Student: The target is the HIT domain-containing protein from Paraburkholderia phenazinium.

Target sequence: MRNAGSLPTIIDTNQATISPRCNRASGQMWQLARMDNPTLTTHAMESSEIYQSGFYTLSQAHGFRLPGYLILSSNTPVSRFSDLPLQADADLGACIRLADTLLHTLLAPERVYVLRFGESIEAIHFHIIPRTNEIALQFSAPDQVQPGLNGADIASWIWHNHDALGYSDMDIDSFIQRARQFVKETRSLN

Starting minibinder: SRSEAEIFRELIRRFERLLKGVSGPPGKLMSKALRFMRLAFKKGDYEMVRYYAEIFLSALRRALRQ

The two are predicted to dock like this:
Amino acid sequence: MRNAGSLPTIIDTNQATISPRCNRASGQMWQLARMDNPTLTTHAMESSEIYQSGFYTLSQAHGFRLPGYLILSSNTPVSRFSDLPLQADADLGACIRLADTLLHTLLAPERVYVLRFGESIEAIHFHIIPRTNEIALQFSAPDQVQPGLNGADIASWIWHNHDALGYSDMDIDSFIQRARQFVKETRSLN
Amino acid sequence: SRSEAEIFRELIRRFERLLKGVSGPPGKLMSKALRFMRLAFKKGDYEMVRYYAEIFLSALRRALRQ
Repeated sequence: MRNAGSLPTIIDTNQATISPRCNRASGQMWQLARMDNPTLTTHAMESSEIYQSGFYTLSQAHGFRLPGYLILSSNTPVSRFSDLPLQADADLGACIRLADTLLHTLLAPERVYVLRFGESIEAIHFHIIPRTNEIALQFSAPDQVQPGLNGADIASWIWHNHDALGYSDMDIDSFIQRARQFVKETRSLN
Repeated sequence: SRSEAEIFRELIRRFERLLKGVSGPPGKLMSKALRFMRLAFKKGDYEMVRYYAEIFLSALRRALRQ
């Protein structure tokens, strides 16, 4: 720990070269940064939050027009997973299990992707993405009935093409309400 | 009695008619699902015809919601 009378940064030194103004990898990543800032996202947190645990918050992503594109963010804005309290480890597993069960119940995806890169936003967050048969079809070339699927290519396709899936704001709002109800029912049984 | 091929051929024709009434992104998804149904039908892969038919119907239900 550095000098107790002077804390030069909250950000670890390995990320000192990354400025806040350089954290925009894409428009979608910029939206995620807003979701992790309580002052900037007060209304958005109320309108998109599905569940909050002791260490994490699960929300519908604002920047992707895909019902069930979830963001799982640490409640404390740390940049390294290893900087979280040990109790956050078990809580993370429980949150990922809840998200997976929620998505399979509500959307019946063929896969659930869980991704973390951290290049644009320093605070820990995970993308939890419901890869449905509709997405696989839309990704597929016109002449490939059963193509080999690459998850990295599909995730990239989703980031650039999610509006082509045709979901409305009403579809997103309906999903959020269903997800909140699912969590309420699941937590009351436990 | 009808052959499985005749049943699926008629399903494809019914879906072609349903598609005519749908526009926008749901209609585009329905169109692509129908194209893949026809490709699977030509290969005799009726399990895949059903797979894409479910996508078509899901997109249709979405289009019919307000």

Tutor: All the structures and binding changes we discuss are computed, not measured.

Student: What does Tyr51Phe do? In the binder's third helix, Tyr51 hydrogen-bonds to the target's Glu110 and rests against both Glu110 and Asn133.

Tutor: Predicted binding is much weaker, and the binder has no reliable placement. Phenylalanine keeps the ring but lacks the hydroxyl, so the bond to Glu110 probably matters.

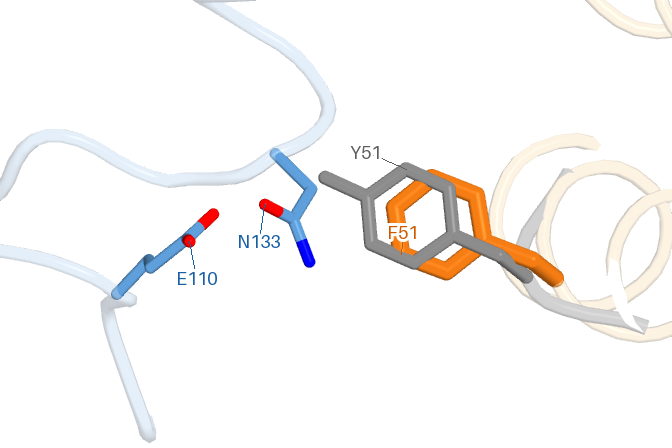
Tyr51Phe beside the target's Glu110 and Asn133, with the old side chain gray, the new one orange and target residues blue. Dashes in these pictures mark polar contacts in a single prediction; the text counts only contacts that most of the models share.

Student: And Tyr51Lys, putting a positive charge where the tyrosine meets Glu110?

Tutor: This variant is predicted to bind far more weakly, with its position uncertain. Lysine could pair with glutamate, but a flexible chain apparently cannot replace a hydroxyl held on a rigid ring.

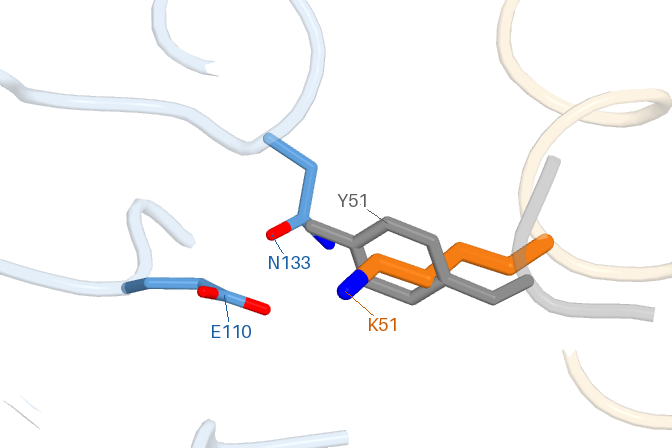
Tyr51Lys with the target's Glu110 and Asn133.

Student: In the binder's second helix, Phe36 lies against the target's Leu137, Ser140 and Pro142. What about Phe36Ile?

Tutor: It is expected to hurt badly, and no dependable complex emerges. Isoleucine is shorter and branches near the backbone, so it may not reach the target's loop.

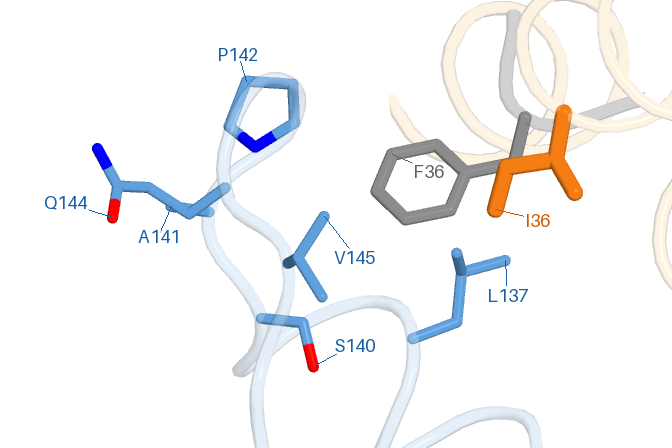
Phe36Ile near the target's Leu137, Ser140 and Pro142.

Student: On that helix, Leu29 touches the target's Glu134 and Gln138. How does Leu29Tyr fare?

Tutor: The predicted effect is strongly negative. With no trustworthy arrangement to inspect, I can only suggest that the ring is too bulky beside this target helix.

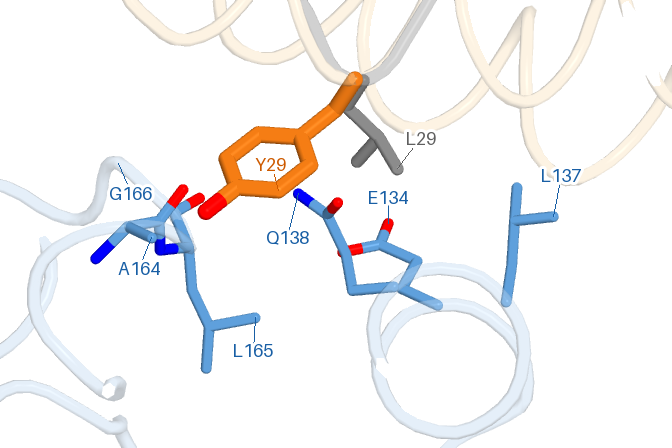
Leu29Tyr overlaid on the earlier pose, near the target's Glu134 and Gln138.

Student: The binder's Arg65, ending the third helix, forms a salt bridge with the target's Asp171. What happens with Arg65Leu?

Tutor: Predicted binding is essentially unchanged. Leucine makes no lasting contact, which suggests the bridge adds little, as is common for exposed charge pairs. Arginine stays.

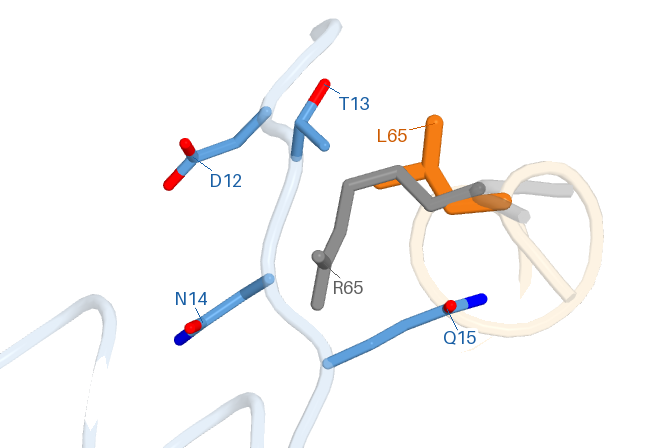
Arg65Leu, with the old binder overlaid on the new pose, near target residues Asp12 to Gln15.

Student: What about Tyr52Ala? That third-helix tyrosine leans on the target's Leu137.

Tutor: Predicted binding is far weaker, and the docking becomes uncertain. A methyl group probably leaves bare the hydrophobic surface that the ring covers.

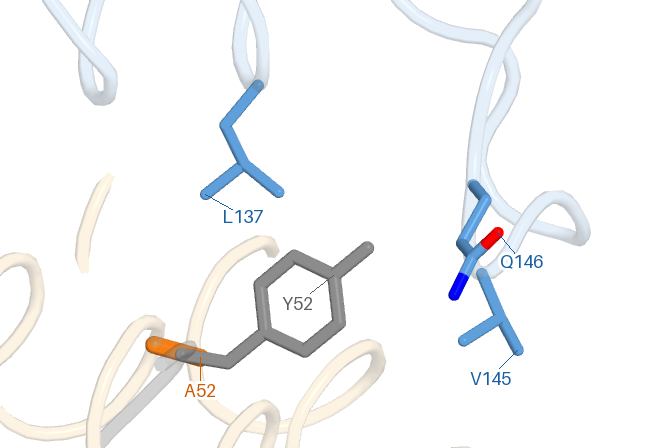
Tyr52Ala with the target's Leu137, Val145 and Gln146.

Student: The binder's Lys32, in the second helix, touches the target's Leu137 and hydrogen-bonds to the backbone of Leu137, Gln138 and Ser140. And Lys32Gln?

Tutor: It is expected to hurt greatly, leaving no credible placement. In this design, the binder may depend on lysine's charged tip reaching those backbone carbonyls.

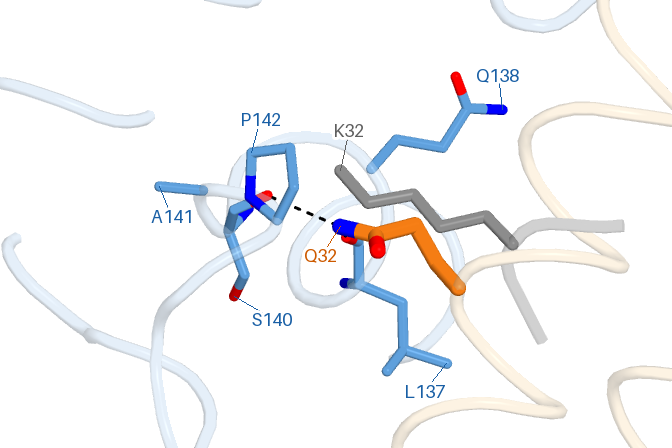
Lys32Gln with the target's Leu137, Gln138 and Ser140.

Student: How does Leu29Phe go, in place of the leucine against the target's Glu134 and Gln138?

Tutor: The variant is predicted to bind more weakly. The ring keeps those neighbors and adds the target's Ala164 and Leu165, while the binder's Phe36 and Leu39 gain loop contacts. However, its Lys32 loses the bond to Gln138's backbone. As with tyrosine, bulk may disturb the fit.

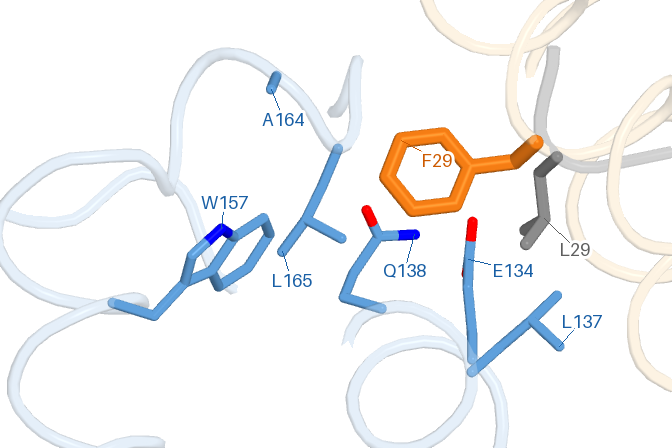
Leu29Phe among the target's Glu134, Gln138, Ala164 and Leu165.

Student: Pro26, early in the binder's second helix, has no consistent target contact. What does Pro26Ile do?

Tutor: Predicted binding is stronger. Isoleucine settles against the target's Gly166, where the lack of a side chain probably lets it approach closely. This variant becomes the current lead.

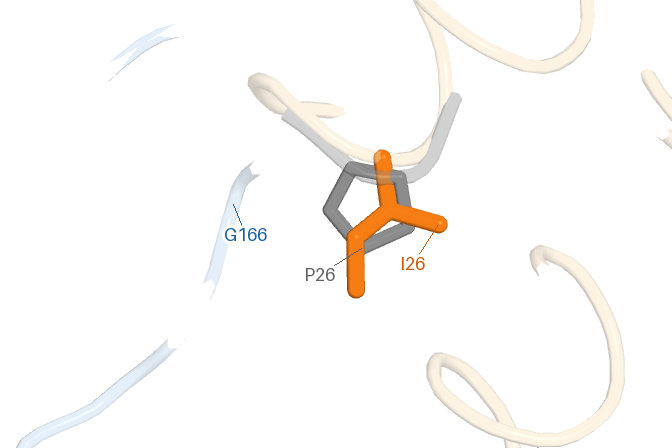
Pro26Ile by the target's Gly166, with the old binder overlaid on the new pose.

Student: On that lead, what about Tyr52Asn, replacing the ring on the target's Leu137?

Tutor: The predicted effect is heavily negative. Asparagine only grazes Leu137, though the binder's Leu39 picks up the target's Pro142. A small polar group seems a poor cover for leucine.

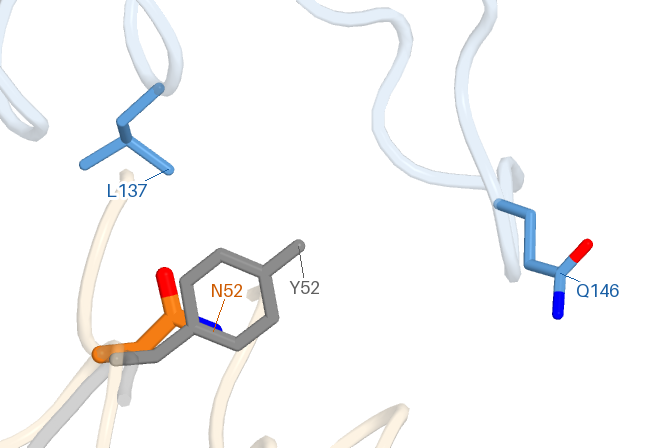
Tyr52Asn with the target's Leu137 and Gln146.

Student: And Phe36Lys, where the ring contacts the target's Leu137, Ser140 and Pro142?

Tutor: This variant is predicted to bind much more tightly. Lysine lies along Ser140 and hydrogen-bonds to the backbone of the target's Ala141 and Gln144. Its length and amine probably suit the loop's exposed carbonyls, which neither phenylalanine nor isoleucine can satisfy.

The binder's Leu39 and Ala40 also gain the target's Gln144 and Val145, respectively. Its Leu29 leaves Gln138, and its Lys32 trades backbone bonds to Leu137 and Gln138 for a bond to Gln138's side chain. The current lead now carries Pro26Ile and Phe36Lys.

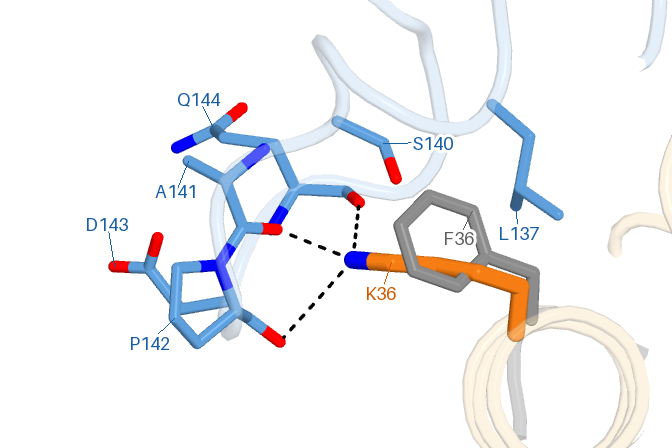
Phe36Lys with the target's Ser140, Ala141 and Gln144.

Student: In the binder's third helix, Arg62 forms a salt bridge with the target's Glu134, bonds to the backbone of Leu165 and Gly166, and touches Tyr167. What comes of Arg62Lys?

Tutor: It is expected to hurt. Lysine keeps only the salt bridge, and the binder's Pro25 and Lys43 lose the target's Gly166 and Asp143, respectively. Arginine's broad guanidinium can probably serve several partners at once, so charge alone falls short.

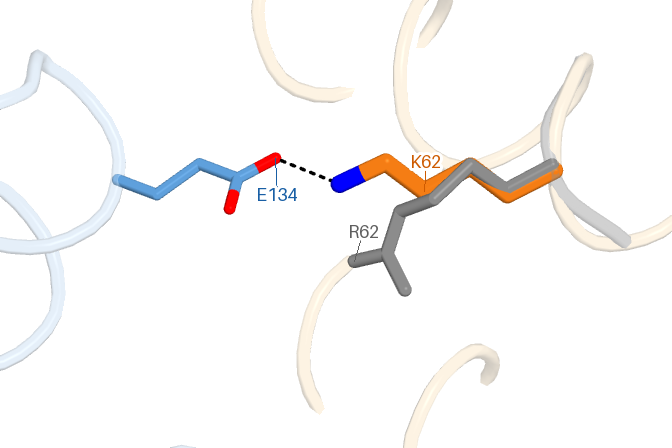
Arg62Lys by the target's Glu134, with the old binder overlaid on the new pose.

Student: Met48, on the same helix, sits against the target's Val145 and Gln146. How about Met48Leu?

Tutor: Predicted binding is weaker. Leucine touches the same residues, but contacts shift elsewhere: the binder's Lys32 returns to the backbone of Leu137 and Gln138, and its Lys36 leaves Ser140. Methionine's flexibility may fit the loop better, though the contacts don't settle it.

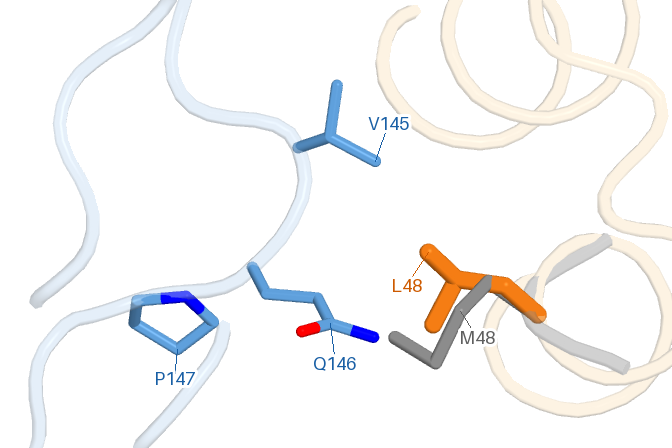
Met48Leu with the target's Val145, Gln146 and Pro147.

Student: What does Tyr51Ser do to the position that bonds to the target's Glu110 and touches Asn133?

Tutor: The variant is predicted to bind far more weakly. Serine just brushes Asn133 and misses Glu110. Taken with phenylalanine and lysine, this suggests the site needs both the hydroxyl and the ring that positions it.

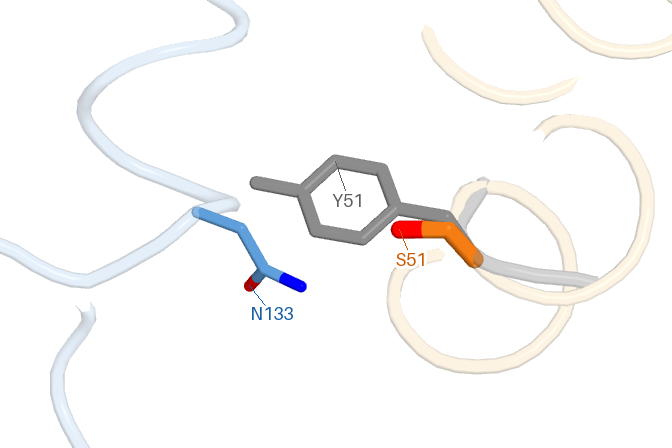
Tyr51Ser by the target's Asn133, with the old binder overlaid on the new pose.

Student: In the current lead, Lys32 touches the target's Leu137 and hydrogen-bonds to Gln138. What does Lys32Gln do here?

Tutor: The predicted effect is about neutral, so lysine stays. Glutamine makes the same contacts. This substitution is very costly in the predictions for the starting design, but the binder's Lys36 may now anchor the loop, easing the demand on position 32.

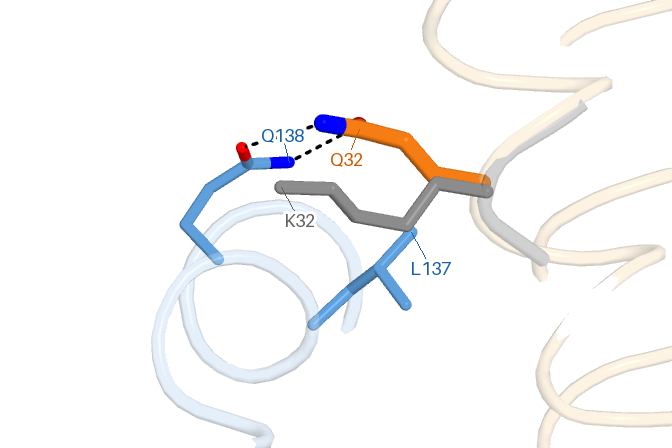
Lys32Gln with the target's Leu137 and Gln138.

Student: The binder's Tyr52 now contacts the target's Leu137 and Val145, and hydrogen-bonds to Val145's backbone. What about Tyr52Ile?

Tutor: It is expected to hurt severely. Isoleucine scarcely reaches Leu137 and loses Val145, while the binder's Lys36 slips off Ser140. Like alanine and asparagine, it seems too short for the gap, however hydrophobic it is.

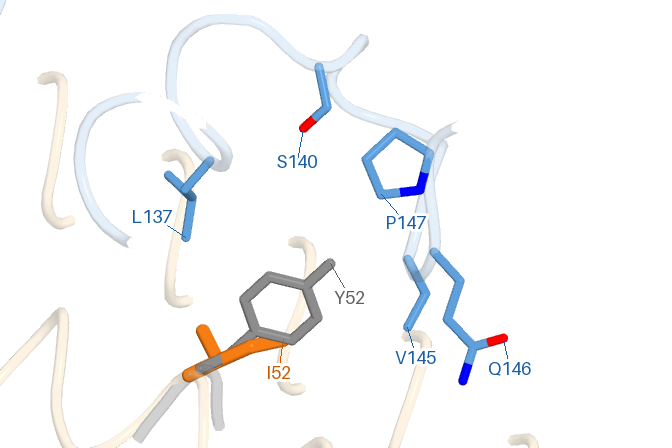
Tyr52Ile with the target's Leu137, Ser140 and Val145.

Student: And Ile55Leu? That third-helix isoleucine nestles against the target's Asn133, Glu134 and Leu137.

Tutor: Predicted binding is weaker. Leucine keeps those neighbors, but the binder's Arg62 loses its bond to the target's Gly166. The different branching may nudge the helix, though the local contacts show no clear cause.

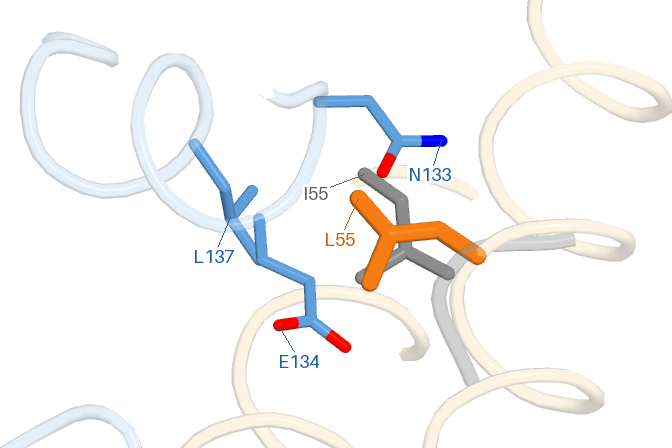
Ile55Leu with the target's Asn133, Glu134 and Leu137.

Student: Which design comes out best?

Tutor: The one with Pro26Ile and Phe36Lys. It is predicted to bind much more tightly than the start, with a confidently modelled interface.

Its sequence: SRSEAEIFRELIRRFERLLKGVSGPIGKLMSKALRKMRLAFKKGDYEMVRYYAEIFLSALRRALRQ

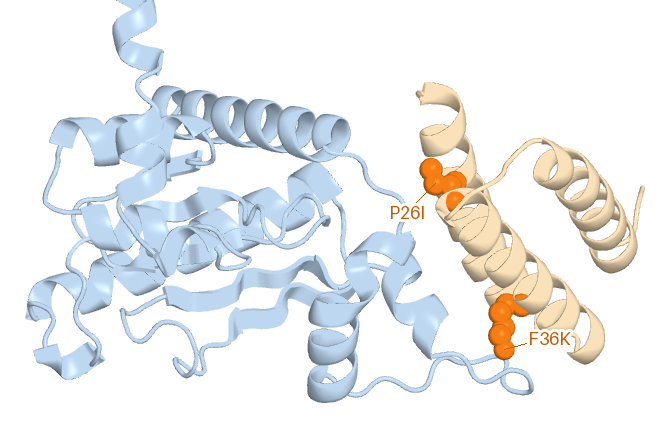
The final complex, with the target pale blue, the binder pale orange and the changed side chains as orange spheres.

Student: So what does this target want from a binder?

Tutor: The predictions favor snug packing on the target's helix around Leu137, with hydrogen bonds to the neighboring loops. On the binder's third helix, that means Tyr51 reaching the target's Glu110, Tyr52 spanning Leu137 and Val145, and Arg62 joining Glu134 to the backbone at Leu165 and Gly166. Met48 and Ile55 are both preferred over leucine.

On the binder's second helix, they favor lysine at 36 for the loop's backbone, and isoleucine over proline at 26, although its Gly166 contact is not a steady feature of the final model. In that setting, position 32 accepts lysine or glutamine. Arg65 appears dispensable, at least in the starting design.

They argue against aromatic bulk at 29, isoleucine at 36, shorter side chains at 52, and losing either ring or hydroxyl at 51. Matching charge or hydrophobicity alone seems insufficient without the right reach and shape.